Biochemist: The surface this nanobody covers is mostly helical, with hydrophobic and aromatic side chains among charged and polar ones. It belongs to our target, a small ribosomal subunit protein uS7 domain-containing protein.

The target sequence: MEFVEEAFKIIEKKTKENPIKVFVKAIENAAPREEVVSIEYGGARYPKAVECAPQRRIDLALRYFVQGAYHSCFNKKKSFAESLAEEIINAYNLNKNSFAITKKLELERQADSAR

The starting nanobody: DVQLVESGGGVVQPGGSLRLSCVASGYTSGFALMGWYRQAPGKEREKVAHIGDDGTILYADSAKGRFTISRDESKNTVYLQMNSLRPEDTAAYYCRAISVRRLRGYWGQGTLVTVSS

A model of the two together, with the target as the first chain:
Amino acid sequence: MEFVEEAFKIIEKKTKENPIKVFVKAIENAAPREEVVSIEYGGARYPKAVECAPQRRIDLALRYFVQGAYHSCFNKKKSFAESLAEEIINAYNLNKNSFAITKKLELERQADSAR
Amino acid sequence: DVQLVESGGGVVQPGGSLRLSCVASGYTSGFALMGWYRQAPGKEREKVAHIGDDGTILYADSAKGRFTISRDESKNTVYLQMNSLRPEDTAAYYCRAISVRRLRGYWGQGTLVTVSS
Repeated sequence: MEFVEEAFKIIEKKTKENPIKVFVKAIENAAPREEVVSIEYGGARYPKAVECAPQRRIDLALRYFVQGAYHSCFNKKKSFAESLAEEIINAYNLNKNSFAITKKLELERQADSAR
Repeated sequence: DVQLVESGGGVVQPGGSLRLSCVASGYTSGFALMGWYRQAPGKEREKVAHIGDDGTILYADSAKGRFTISRDESKNTVYLQMNSLRPEDTAAYYCRAISVRRLRGYWGQGTLVTVSS
């Protein structure tokens, strides 16, 4: 909770919008709808696209936000809260500088290939 | 609740090795990151190494080439193999885990590492 409150203040200051609205939209944009799993058939393993359950979609989006923020602020003086705010804003705007947007697109491209 | 417990610290000669362990207990699903920080006497706590649940690993410049972080998800454990230890590595080493579901970071109590002749 500590870094989320700080991140929301930064989001509000930078976007001039309700940070909860920005956050919810960012999750919606970054949440993958499908992912690839390995299945075994006839002694061989094949990739298969499967639909993500709603809870998992949200969990993946949040996980990517945290990972992207961490990568962005590692070895830098920038705070984690600042990095998290930037990641969320970028995802809100569908900006490919968002780690989460990039990861979503990669997963969906892989799922498309495995159909 | 989540608890992080470090072990493996001790006193070692320069050039020696230590392996730190951090075991997470409680409701431990959903950690996006686990990792290690350190704090030398009179200094601010600094990042050492982190590992993501996707296997992505980052090292501080001071740790690159000497330290290796790894994770055993079946045991909810993260390790730090520290080789070629130097006196400036002397610090309290802390485990950190970041929960996705709680959007919260957790700290361990720390384990002491002393590198001296």

Structural biologist: We number sequentially along each chain, without an antibody scheme. All structures and binding effects here are computed, not measured, and may be mistaken.

Biochemist: Take R96L and G105D in CDR3. Arg96 has no stable partner, and Gly105 only grazes the target's Phe3. How does this mutant compare with the start?

Structural biologist: It is predicted to bind far better, and becomes the parent for further edits. Leu96 meets target Phe3, while Asp105 lies against Glu2 and Phe3 and hydrogen-bonds to the backbone of Phe3 and Val4. Those bonds may outweigh repulsion from Glu2, though either edit could drive the gain.

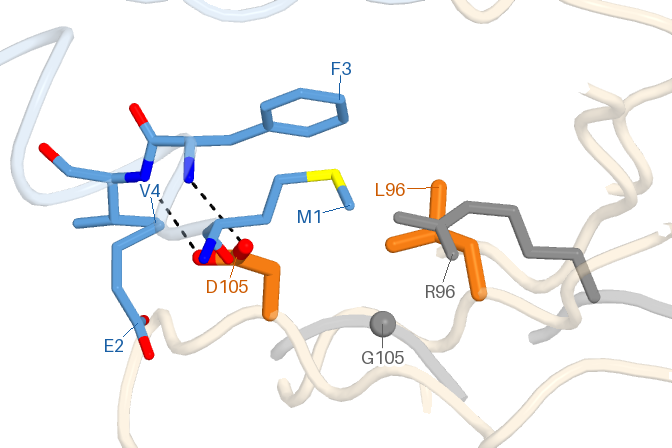
G105D and R96L beside target Met1, Glu2, Phe3 and Val4, with old side chains gray, new ones orange and target residues blue. In every panel, a dashed line is a polar contact in that particular model; the description keeps to bonds found in a majority of the models.

Biochemist: In CDR1, Leu33 touches target Tyr70 and Phe80; in CDR2, Leu58 touches Tyr70 and Phe74. Is L33F with L58F better, worse or the same?

Structural biologist: Far worse, by prediction, with no reliable bound arrangement. One or both rings may crowd this aromatic patch.

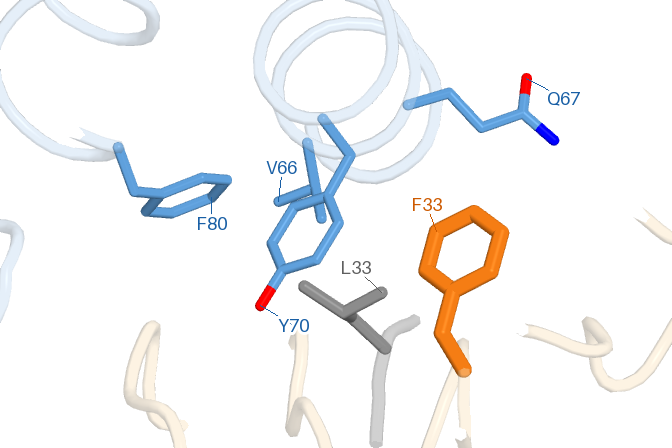
L33F with target Val66, Gln67, Tyr70 and Phe80.

Biochemist: Thr56 in CDR2 rests on target Tyr70 and His71, and Leu103 in CDR3 on Val4 and Phe23. Would T56R with L103F loosen the hold?

Structural biologist: No, the modelled hold tightens, making this the parent. Arg56 hydrogen-bonds to target His71. Phe103 keeps leucine's partners and adds Phe8, Leu62, Phe65, Val66, Leu84 and Ile88. The ring seems to fill a hydrophobic pocket between helices, although Arg56 may also contribute.

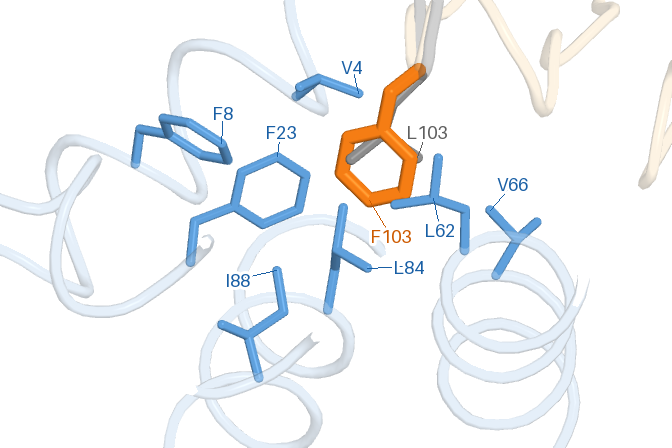
L103F with target Val4, Phe8, Phe23, Leu62, Val66, Leu84 and Ile88.

Biochemist: In CDR3, Arg104 touches target Met1, and Asp105 bonds to the backbone from Met1 to Val4. Are R104H and D105S tolerated?

Structural biologist: No, predicted affinity drops. Both new residues hydrogen-bond to target Glu2, and Ser105 still bonds to the Phe3 backbone, but its links to Met1 and Val4 disappear. A short, neutral serine probably anchors this stretch less well.

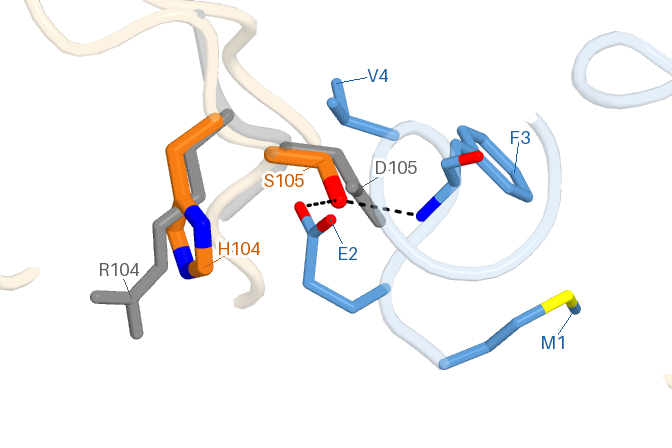
D105S and R104H with target Met1 through Val4.

Biochemist: Leu58 sits on target Tyr70 and Phe74, and Phe103 in the pocket. Is the L58H, F103L mutant tighter or looser than the parent?

Structural biologist: Much looser, as computed. His58 keeps both partners and adds target His71, but Leu103 reaches only Val4 and Phe23. I suspect an underfilled pocket, without excluding a cost from the more polar histidine.

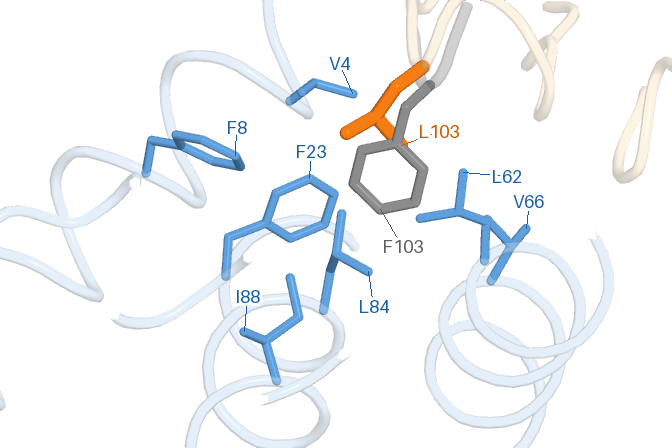
F103L with target Val4, Phe8, Phe23 and Leu62.

Biochemist: Assess I98V with F103H. Ile98 in CDR3 contacts target Val66 and Phe80, next to the pocket holding Phe103.

Structural biologist: I expect a large loss of affinity, and no dependable complex emerges. Valine shortens one hydrophobic contact and histidine offers a polar ring to a greasy site, so both could hurt.

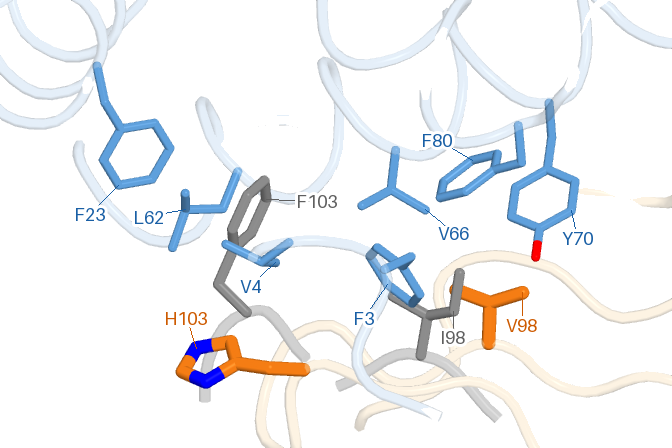
F103H and I98V with target Val4, Phe23, Val66 and Phe80.

Biochemist: His50 and Leu58 in CDR2 both touch target Tyr70 and Phe74. After H50M and L58F, how does binding compare?

Structural biologist: It is predicted to improve, and both edits join the parent. Met50 lies against target Tyr70 and Phe58 against Phe74, while binder Arg56 gains a backbone hydrogen bond to Tyr70. Flexible methionine and an aromatic ring plausibly suit this patch. That casts suspicion on L33F in the earlier pairing, unless Phe58 needs Met50.

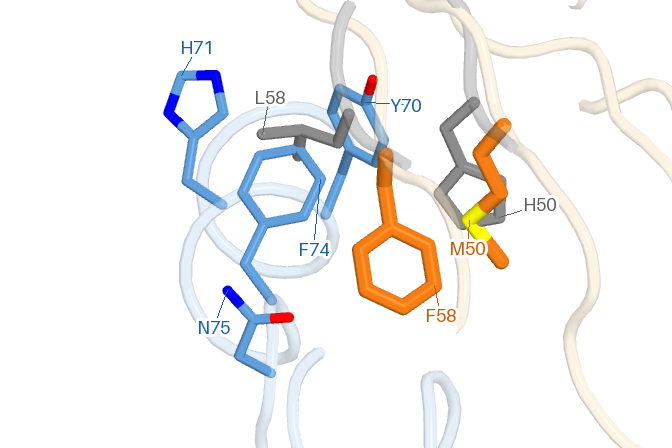
L58F and H50M with target Tyr70, His71, Phe74 and Asn75.

Biochemist: With Phe58 on target Phe74 and Phe103 in its pocket, is F58W plus F103I better, worse or the same?

Structural biologist: Far worse in the prediction. Trp58 spreads across target Tyr70, His71 and Phe74, but Ile103 retains only Phe23. Hydrophobicity without the ring's shape is apparently insufficient, though tryptophan's bulk may also matter.

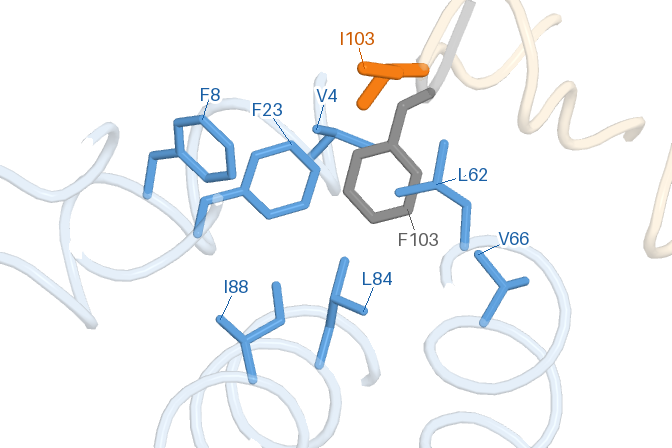
F103I with target Val4, Phe23, Leu62 and Ile88.

Biochemist: Would L33F with F103L loosen the hold? Leu33 still meets target Tyr70 and Phe80, and Phe103 the pocket lining.

Structural biologist: Yes, the computed hold loosens greatly. Phe33 shifts to target Val66 and Gln67, binder Ala32 loses Val66, and Leu103 touches just Val4 and Phe23. Disturbed CDR1 packing may compound the emptier pocket.

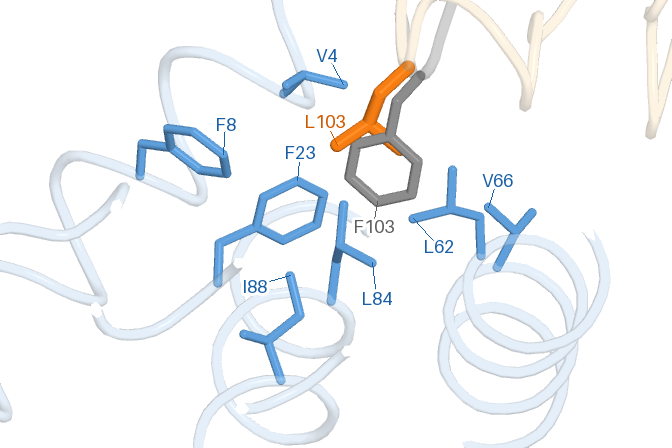
F103L with target Val4, Phe23, Val66 and Leu84.

Biochemist: Leu96 now only brushes target Phe3, while Phe103 occupies the pocket. Are the reversions L96R and F103L tolerated?

Structural biologist: No, modelled affinity falls sharply. Arg96 also just brushes Phe3, and Leu103 merely skims target Phe3, Val4 and Phe23. Since contact at 96 hardly changes, losing the ring is the likelier cause.

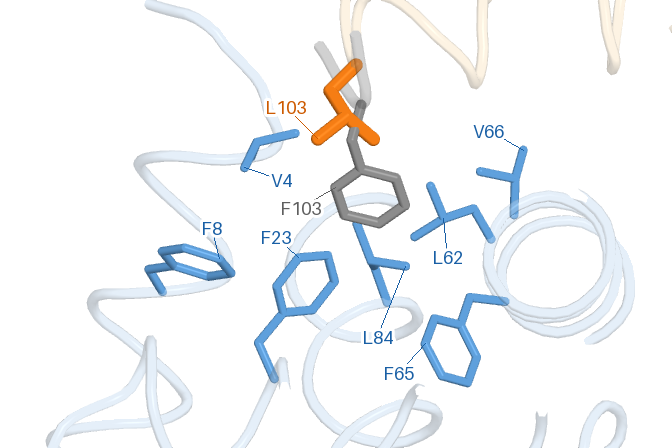
F103L with target Val4, Phe23, Leu62 and Phe65.

Biochemist: The backbone of Gly52 in CDR2 hydrogen-bonds to target Tyr70, and Leu96 grazes Phe3. Is G52L with L96V tighter or looser?

Structural biologist: Neither; predicted affinity is about level, so the parent stays. Leu52 contacts target Gln67 and Tyr70, and Val96 finds no lasting partner. The added packing may offset hydrogen bonds lost at binder positions 47, 52 and 54.

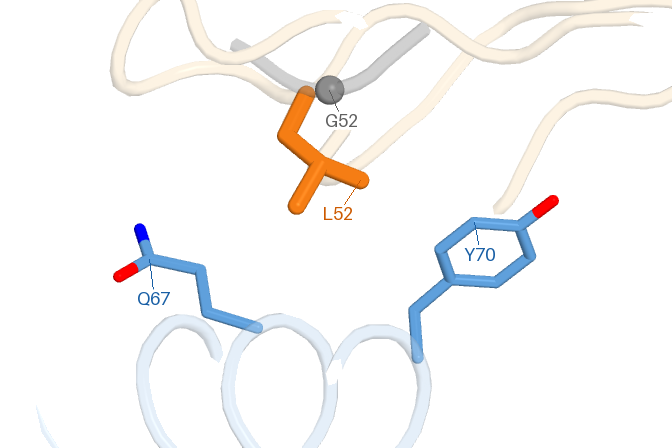
G52L with target Gln67 and Tyr70.

Biochemist: Asp53 in CDR2 forms a salt bridge with target Arg63 and a hydrogen bond with Gln67. Is D53Q, with F103L in the pocket, likely to gain or lose affinity?

Structural biologist: It is expected to lose a great deal, and cannot be placed convincingly on the target. Removing the charge probably adds to the cost of removing the ring.

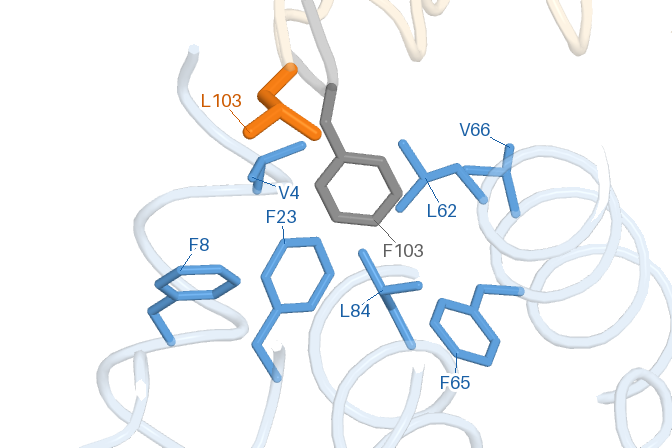
F103L with target Phe8, Phe23, Phe65 and Val66.

Biochemist: Arg101 in CDR3 touches target Gln55 and salt-bridges to Asp59. Following R101D, plus F103T at the pocket, how does the mutant compare?

Structural biologist: Predicted binding is far worse, and its placement is uncertain. Asp101 could repel target Asp59, while small, polar threonine would leave much of the pocket vacant.

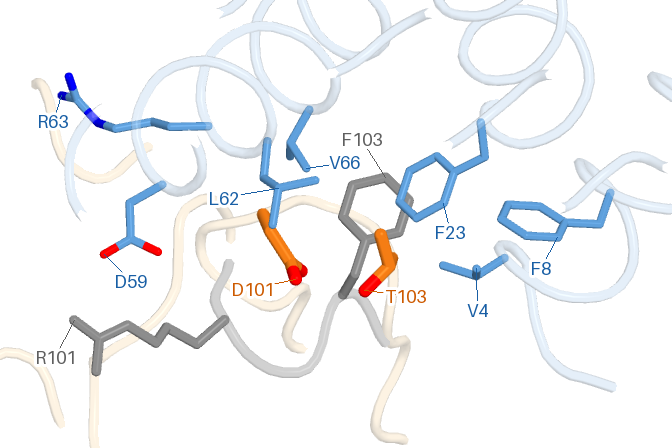
F103T and R101D laid onto the parent's pose, with target Phe23, Asp59, Leu62 and Arg63.

Biochemist: Arg56 lies on target Tyr70 and His71, bonding to Tyr70 through backbone. Is R56Q with the pocket edit F103N better, worse or the same?

Structural biologist: Far worse, as modelled, with no trustworthy contacts to read. Asparagine's amide seems poorly matched to a hydrophobic cavity; glutamine's share is unknown.

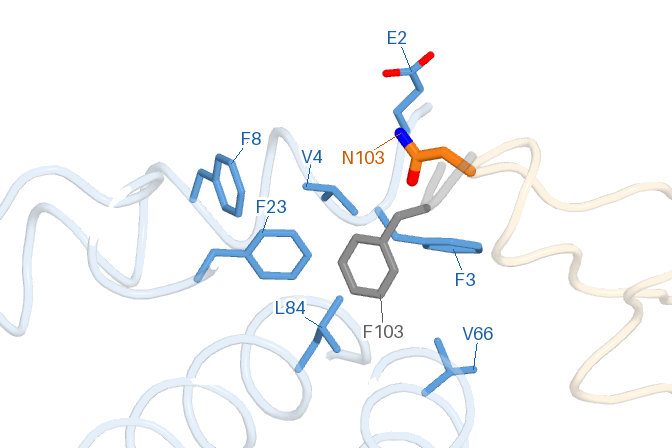
F103N with target Val4, Phe8, Phe23 and Val66.

Biochemist: Leu33 contacts target Tyr70 and Phe80, and Asp105 bonds to the backbone of Phe3 and Val4. Would L33I with D105N loosen the hold?

Structural biologist: Yes, it is predicted to loosen. Ile33 trades target Phe80 for Val66, and Asn105 bonds to the backbone of Met1 and Phe3, losing Val4. A carboxylate may better suit the backbone amides where this helix begins, though the isoleucine could also be responsible.

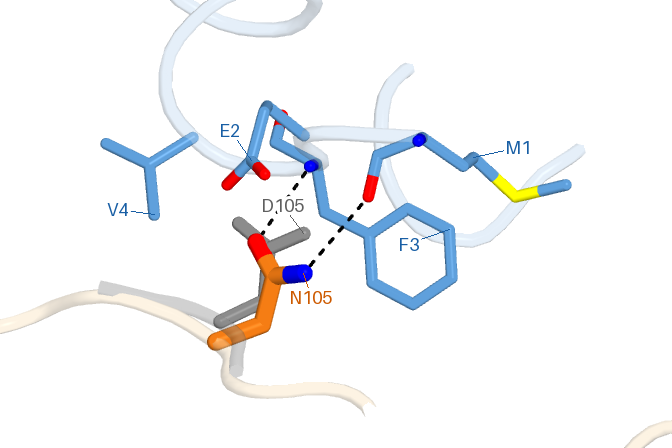
D105N with target Met1 through Val4.

Biochemist: Given Gly52's bond to target Tyr70 and Asp105's to that helix start, are G52N and D105N tolerated?

Structural biologist: No, computed affinity drops steeply, without a credible bound structure. Losing the carboxylate may contribute, but position 52 accommodates leucine, so size alone is an unlikely cause. The contacts don't explain so large a drop.

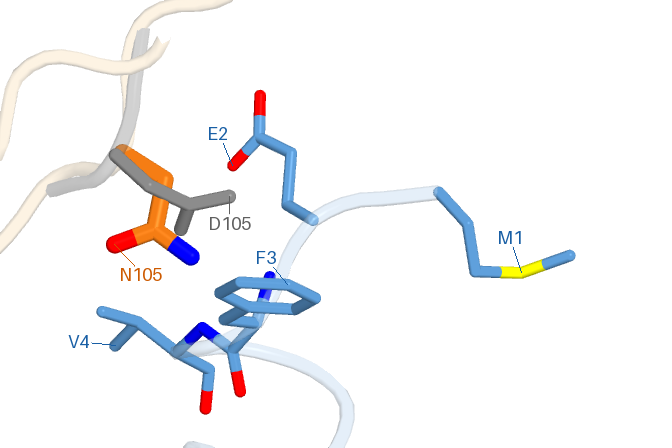
D105N laid onto the parent's pose, with target Met1 through Val4.

Biochemist: Which design comes out best overall?

Structural biologist: The one carrying H50M, T56R, L58F, R96L, L103F and G105D. Its interface is confidently modelled, and it is predicted to bind far better than the start.

Its sequence: DVQLVESGGGVVQPGGSLRLSCVASGYTSGFALMGWYRQAPGKEREKVAMIGDDGRIFYADSAKGRFTISRDESKNTVYLQMNSLRPEDTAAYYCLAISVRRFRDYWGQGTLVTVSS

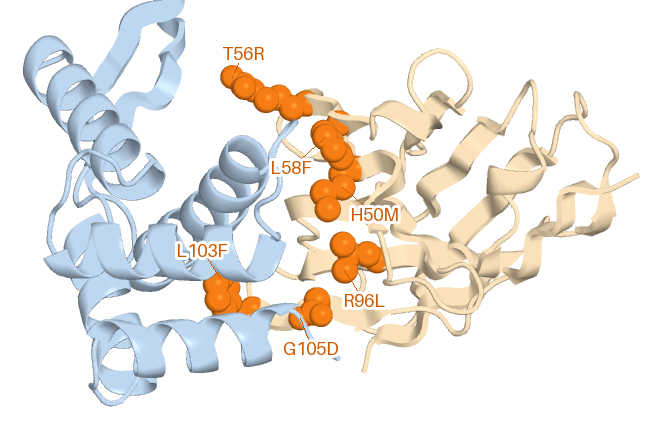
The final complex, with the target pale blue, the binder pale orange and side chains that differ from the start as orange spheres.

Biochemist: So what does this target want from a binder?

Structural biologist: The predictions favor phenylalanine at binder position 103, in the target pocket lined by Val4, Phe23, Leu62, Phe65, Val66, Leu84 and Ile88. Every mutant replacing it fares far worse, although each carries a second edit. They also favor Asp105 against the backbone of target Phe3 and Val4, and Met50, Arg56 and Phe58 over target Tyr70, His71 and Phe74. Binder Leu33 and Ile98 supply aliphatic packing around target Phe80, while binder Asp53 and Arg101 complement the charges of Arg63 and Asp59. Position 96 looks more forgiving.

They argue against aliphatic or polar replacements at 103 and, more tentatively, against neutral residues at 105, a ring at 33 and breaking either salt bridge.